Engineer: A tryptophan on one of the target's strands lies right against this binder. The target is the single-stranded DNA-binding protein from Methanobrevibacter sp., and the design is a 79-residue minibinder.

Target: MGNINNIVLEGNLTAAAILSRWTDGTPYCRFTIANNESYKNQDGQWQDITSFIDCQVKGAYAEAMAKHLLKGRHVTVTGRIKQNRWTDDQQQKHSAIYIKVNEISLAPGSFTPKTETPDAGPVTGPEPTENFDDLDAGIPF

Starting binder: DEIIAKAKRLIERVQNPKLTYAQVEEIYRQAQALDDEYHALNPADDDDGDDPAQQLLNMLFSLINPAMAEAMKREAEDQ

How do they meet?

Analyst: Every structure and outcome here is computed, and nothing is measured. That tryptophan is target W22, met by the end of the binder's second helix and the following loop. The third helix runs across target R30, F52 and W86. Each variant is compared with the reference, the best design so far.

Engineer: What about Y21F in the second helix with N65S in the third?

Analyst: The pair gives a predicted loss. Binder Y21 and N65 both rest against target F52 in the reference. One loses a hydroxyl and the other shortens, but the variant cannot be placed reliably, so the cause is unclear.

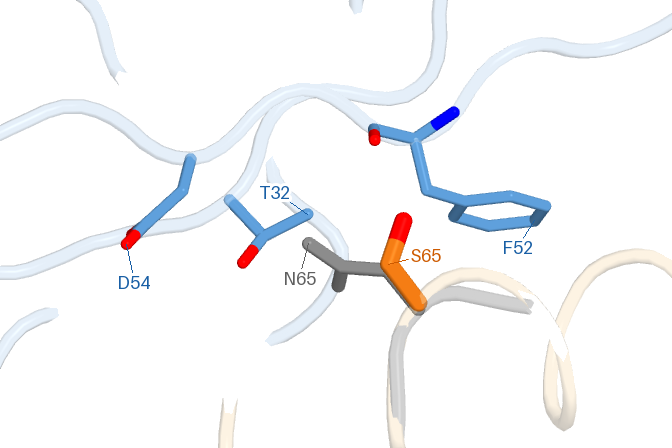
N65S superimposed on the reference pose near target T32, F52 and D54, with the old side chain gray, the new one orange and target residues blue. Only one of the repeated predictions is pictured each time, with dashes for its possible hydrogen bonds; the description keeps to bonds found in a majority of the models.

Engineer: And E25G, A44M, D46M and M72I together?

Analyst: The predicted effect is negative, and the binding arrangement is uncertain. The substitutions remove the acids that pair binder E25 with target K71 and binder D46 with target K58. They also alter side chains lying against target W22, T50 and F52. Lost charge pairing is one possible cause.

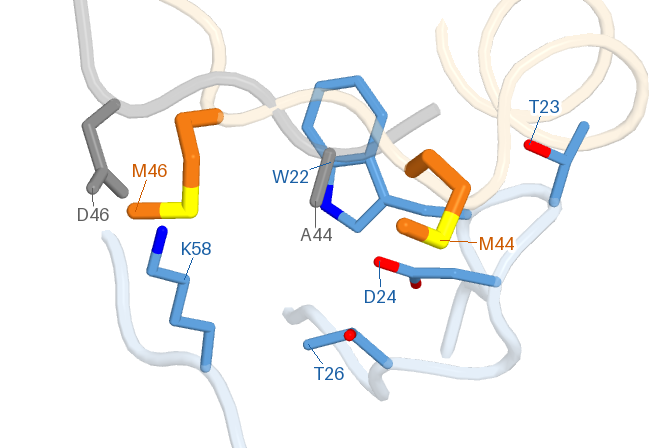
A44M and D46M overlaid on the reference pose, with target W22, T23, D24, T26 and K58.

Engineer: How does Q32E with A40F fare?

Analyst: It is predicted to be deleterious, with no dependable pose. Binder Q32 hydrogen-bonds to the backbone of target A16 and lies against I18, while binder A40 only grazes the target. Glutamate lacks glutamine's hydrogen-bond donor, which could matter, as could the added phenylalanine's bulk.

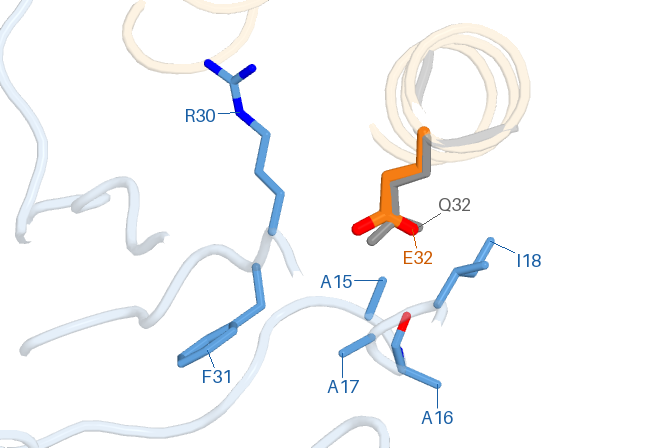
Q32E overlaid on the reference pose, near target A16, I18 and R30.

Engineer: What does S62N do alone, in the third helix?

Analyst: It brings a predicted gain and becomes the reference. The serine hardly reaches target W86 and A96, whereas the asparagine sits against A96 and hydrogen-bonds to the backbone of target I97. Binder N58 also gains hydrogen bonds to target Q56 and N84. The longer amide probably reaches a strand backbone that serine cannot.

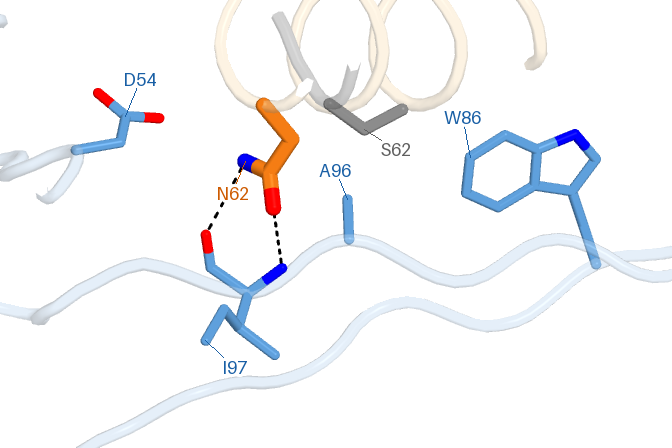
S62N beside target D54, W86, A96 and I97.

Engineer: Suppose Q32E is paired with L57P.

Analyst: That is predicted to be severely damaging, and no trustworthy pose emerges. The amide facing target A16 is replaced again. Binder L57 only skims target R30, but it sits within the third helix, where proline lacks the backbone hydrogen a helix needs. Distortion may therefore contribute.

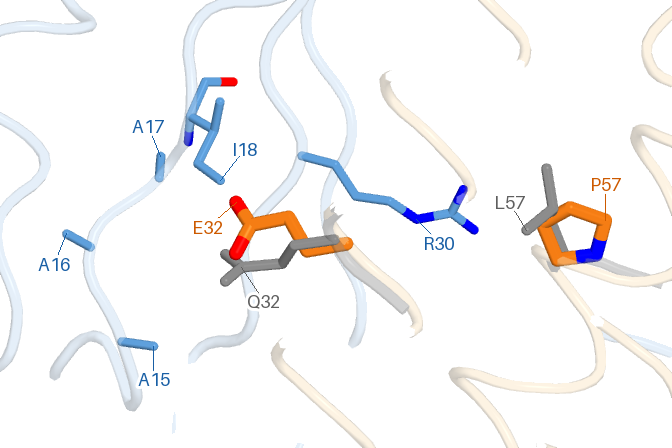
Q32E and L57P superimposed on the reference pose, near target A16, I18 and R30.

Engineer: What about Q55R and A76R, both in the third helix?

Analyst: They give a large predicted gain, and both are carried forward. Binder R55 lies against target W86, as the glutamine does, and R76 makes no lasting contact. Binder N58 now also meets target Y98. Arginine can stack its charged group on a tryptophan ring, a plausible benefit, but the contacts change too little to explain a gain this large.

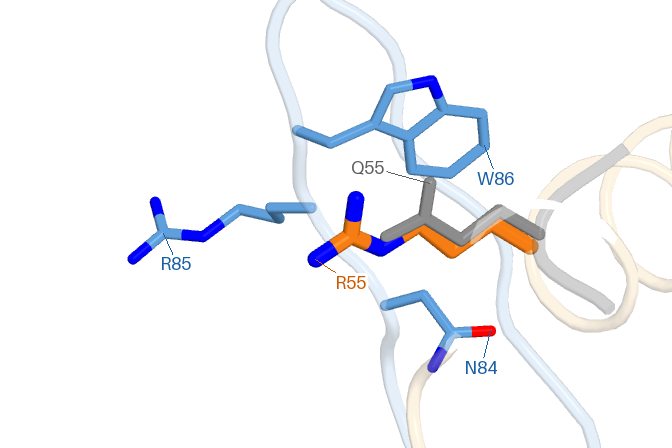
Q55R with target N84, R85 and W86.

Engineer: Take E25Q, Q32I, P43E and A44L.

Analyst: The predicted effect is strongly negative, with the pose unresolved. The variant removes the charge facing target K71 and the amide facing target A16. It also reshapes the binder loop beside target W22, adding an acid near target D24. Any of these could be responsible.

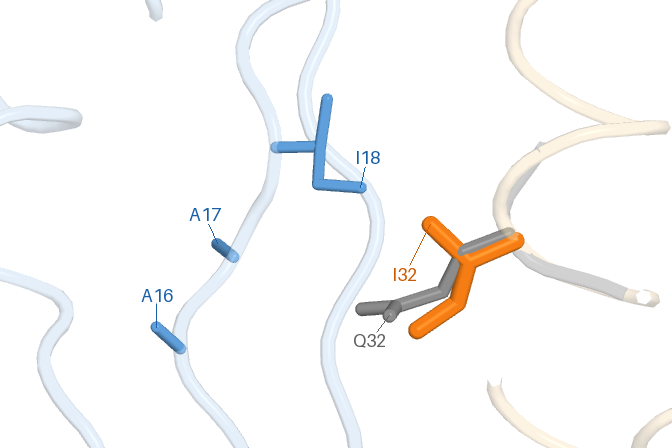
Q32I overlaid on the reference pose beside target A16, A17 and I18.

Engineer: And D36A, N42A, R55Q and N65S?

Analyst: These are predicted to destabilize the complex. Binder A36 cannot keep the aspartate's hydrogen bond to target S20. The other substituted positions retain their contacts, with target W22 and T23, W86, and F52 respectively. Elsewhere, binder D45 loses its backbone hydrogen bond to target K58, and binder N58 leaves target Y98. Reversing Q55R may matter, but it is not isolated.

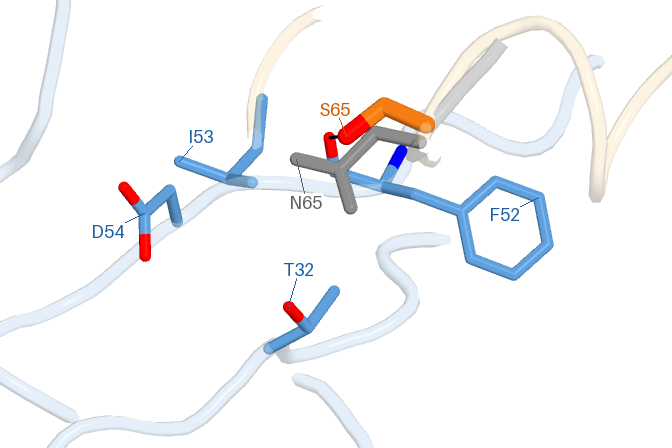
N65S among target T32, F52, I53 and D54.

Engineer: How about D36M and H39Y in the second helix?

Analyst: The outcome is a predicted loss. Binder M36 trades the hydrogen bond to target S20 for contact with I18, while binder Y39 keeps the histidine's contacts, including target W22 and Y28. Binder D35 gains packing against target R30, but binder M72 slips off target F52. The new packing apparently does not make up for what is lost.

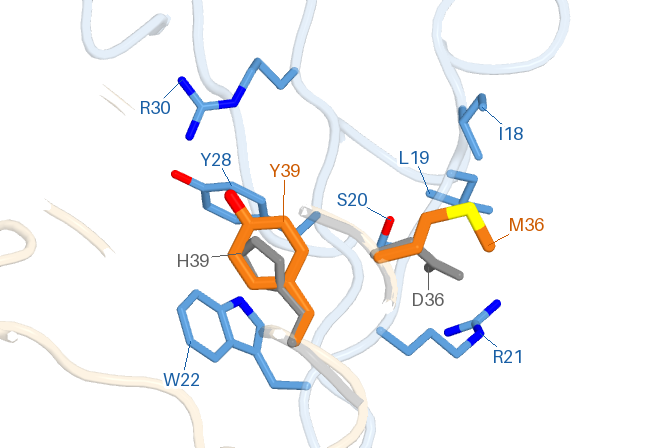
H39Y and D36M near target I18, S20, W22, Y28 and R30.

Engineer: What happens with D47N in the loop and R55A?

Analyst: The combination is predicted to be deleterious. Neutral N47 gives up the aspartate's salt bridge to target K100. Binder A55 still touches target W86, though a methyl group offers the ring much less surface than arginine. Either change could account for the result.

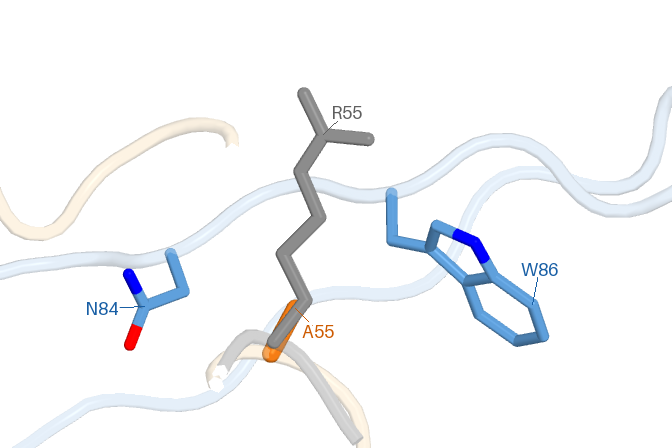
R55A next to target N84 and W86.

Engineer: And P43Y with D47R, in the same loop?

Analyst: A large predicted loss follows, and the binder has no reliable placement. Binder P43 only brushes target W22, T23 and D24, but its ring may help shape the loop. D47R puts a positive charge where an acid pairs with target K100, so repulsion is also possible.

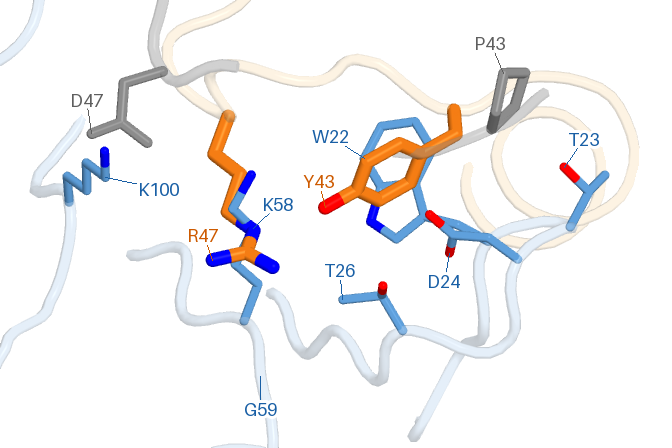
P43Y and D47R overlaid on the reference pose, near target W22, D24, K58 and K100.

Engineer: What of M59Q and M72W, along the third helix?

Analyst: They are predicted to be highly damaging, leaving the pose in doubt. Binder M59 lies against target W86 and H94, and binder M72 against target F52. A polar amide may suit the first site poorly, or a rigid indole may crowd the second.

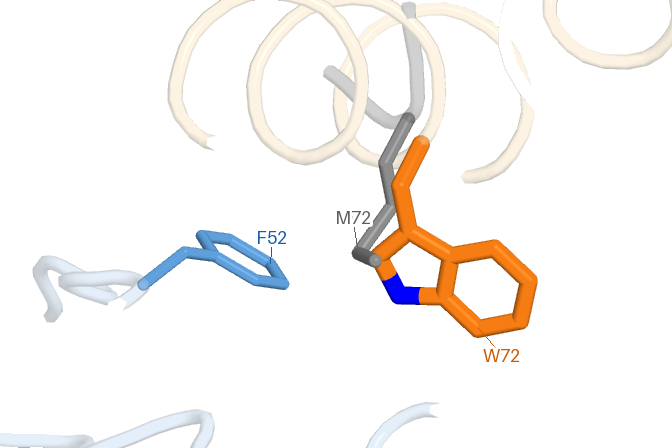
M72W superimposed on the reference pose beside target F52.

Engineer: Consider D35E with M59Y.

Analyst: This pair is predicted to be beneficial and joins the reference. Binder E35 keeps the salt bridge to target R30, and its extra length lets it contact and hydrogen-bond to target Y28. Binder Y59 presents a ring to the same target W86 and H94. Nearby, the hydrogen bond to target S20 passes from binder D36 to H39, and binder A44 gains a backbone bond to target D24. Binder N42 and N58 lose contact with target W22 and Y98 respectively. Either substitution could supply the gain.

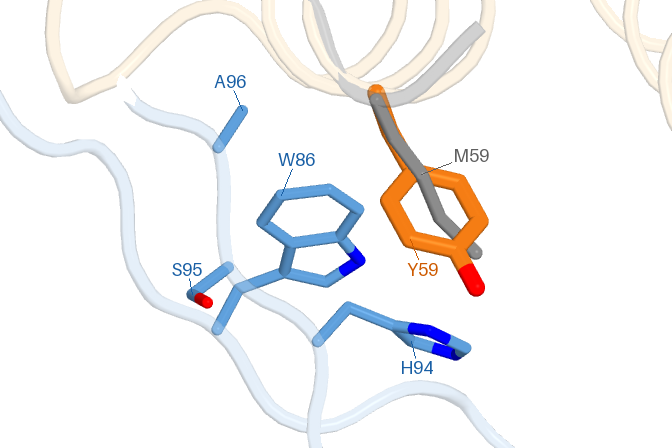
M59Y with target W86, H94, S95 and A96.

Engineer: What do N42A and M72Q do?

Analyst: Their predicted effect is negative. Binder A42 preserves the backbone hydrogen bonds to target T23 and adds contact with W22. Binder Q72, however, only grazes target F52, where methionine nestles against the ring, and binder N65 loses packing with target T32. The lost nonpolar contact at 72 is the likelier cause.

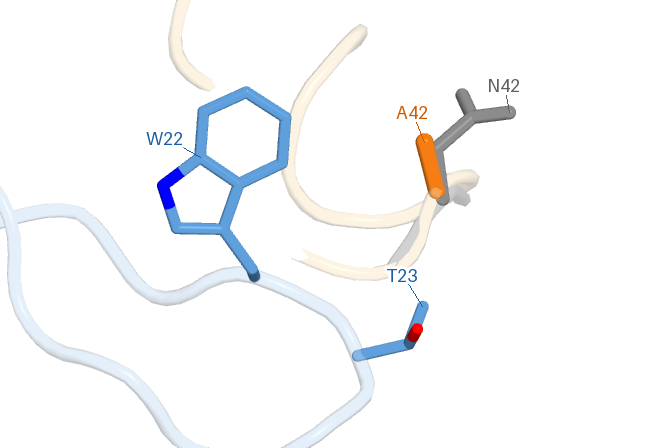
N42A beside target W22 and T23.

Engineer: And N42A with L41Q, D50K and Q54M?

Analyst: That set is predicted to stabilize the complex, and all four substitutions are carried forward. Binder M54 settles against target W22 and Y28, which glutamine scarcely reaches, and binder A42 again meets W22. Binder Q41 remains peripheral, and K50 has no persistent contact. Binder N58 regains target Y98, while binder N65 loses packing with target T32. Better nonpolar cover of the aromatic rings is a reasonable explanation, though no substitution is isolated.

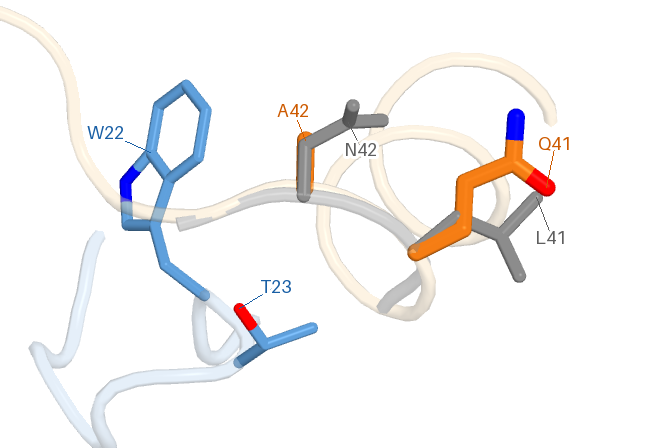
N42A and L41Q near target W22 and T23.

Engineer: How does D47Q with L57F compare?

Analyst: It is predicted to be neutral, so the reference stays. Binder Q47 loses the salt bridges to target K58 and K100, binder F57 remains at the fringe of target R30, and binder A44 leaves target T26. Those bridges seem dispensable here, which cautions against blaming the D47N variant's loss on charge alone.

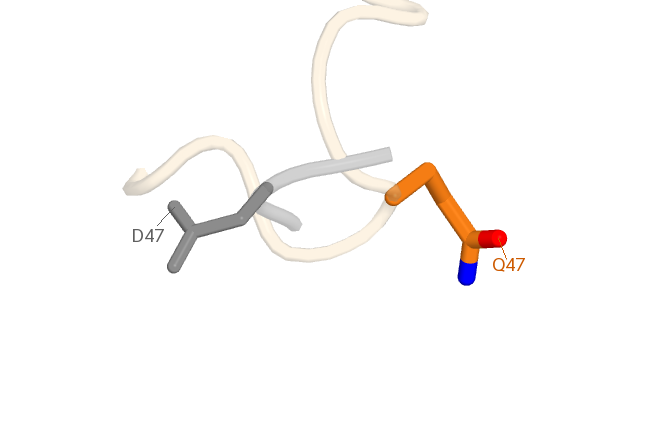
D47Q with the previous binder overlaid on the new pose, and no target residue close enough to be drawn.

Engineer: What about Y38H and A44P?

Analyst: They are predicted to be tolerated, with no clear change, and are not kept. The smaller binder H38 largely withdraws from target W22. Binder P44 holds on to W22 and exchanges target T26 for D24. The effects may each be small, or may offset one another.

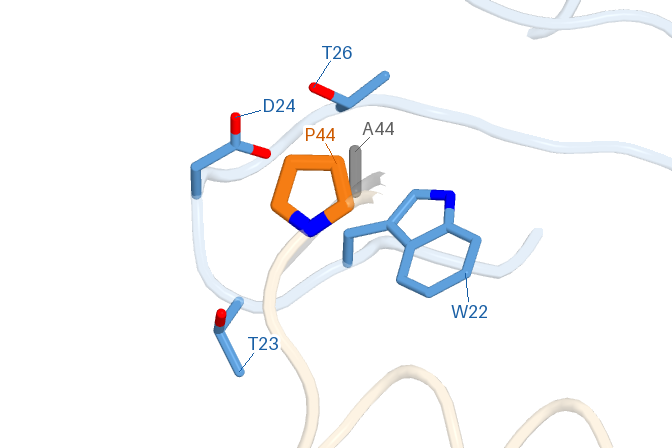
A44P among target W22, T23, D24 and T26.

Engineer: And E35D with Q41E?

Analyst: The result is a predicted loss. Binder D35 retains the salt bridge to target R30 but falls short of target Y28, while binder E41 stays marginal. Binder D36 swaps packing against target S20 for a hydrogen bond, and binder H39 loses its bonds to target S20 and T23. This supports a role for glutamate's reach, although the new charge at 41 could contribute.

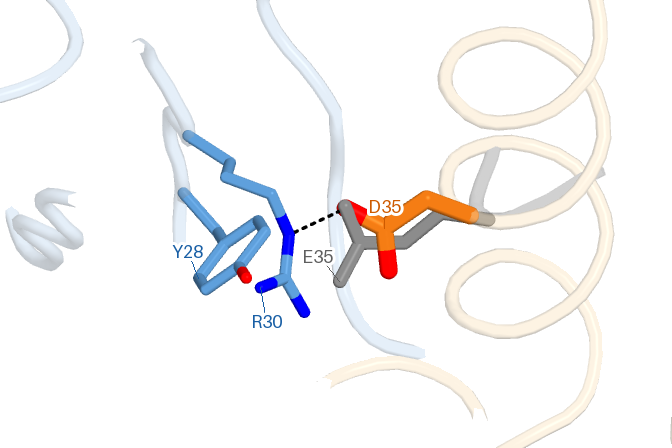
E35D with target Y28 and R30.

Engineer: Which design comes out best overall?

Analyst: The one carrying D35E, L41Q, N42A, D50K, Q54M, Q55R, M59Y, S62N and A76R. It shows a large predicted gain over the start, and its interface is modelled with confidence.

Final binder: DEIIAKAKRLIERVQNPKLTYAQVEEIYRQAQALEDEYHAQAPADDDDGKDPAMRLLNYLFNLINPAMAEAMKREREDQ

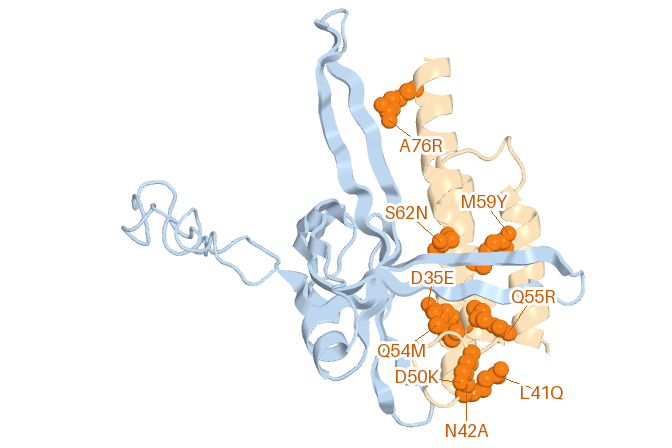
The whole final complex, with the target pale blue, the binder pale orange and the side chains that differ from the start as orange spheres.

Engineer: So what does this target want from a binder?

Analyst: The predictions favor covering its aromatic residues. Around target W22 and Y28, that means binder H39, M54 and small residues at 42 and 44, with the backbone hydrogen-bonded to target T23. Target W86 suits binder R55 and Y59, and target F52 suits nonpolar contacts from binder M68, A69 and M72.

They also favor polar side chains with enough reach: binder N62 for the backbone of target I97, E35 for target Y28 and R30, and N58 for target Q56 and N84. Binder N62 has the cleanest support, since the other substitutions come in groups.

Binder E25, Y28 and Q32 hold the region around target K71, T32 and A16, and variants replacing E25 or Q32 all bring predicted losses. With the same caution about grouped substitutions, the predictions disfavor proline within the third helix, a positive charge at binder 47, shortening 35 or 55, and glutamine in place of the nonpolar contacts at 59 or 72.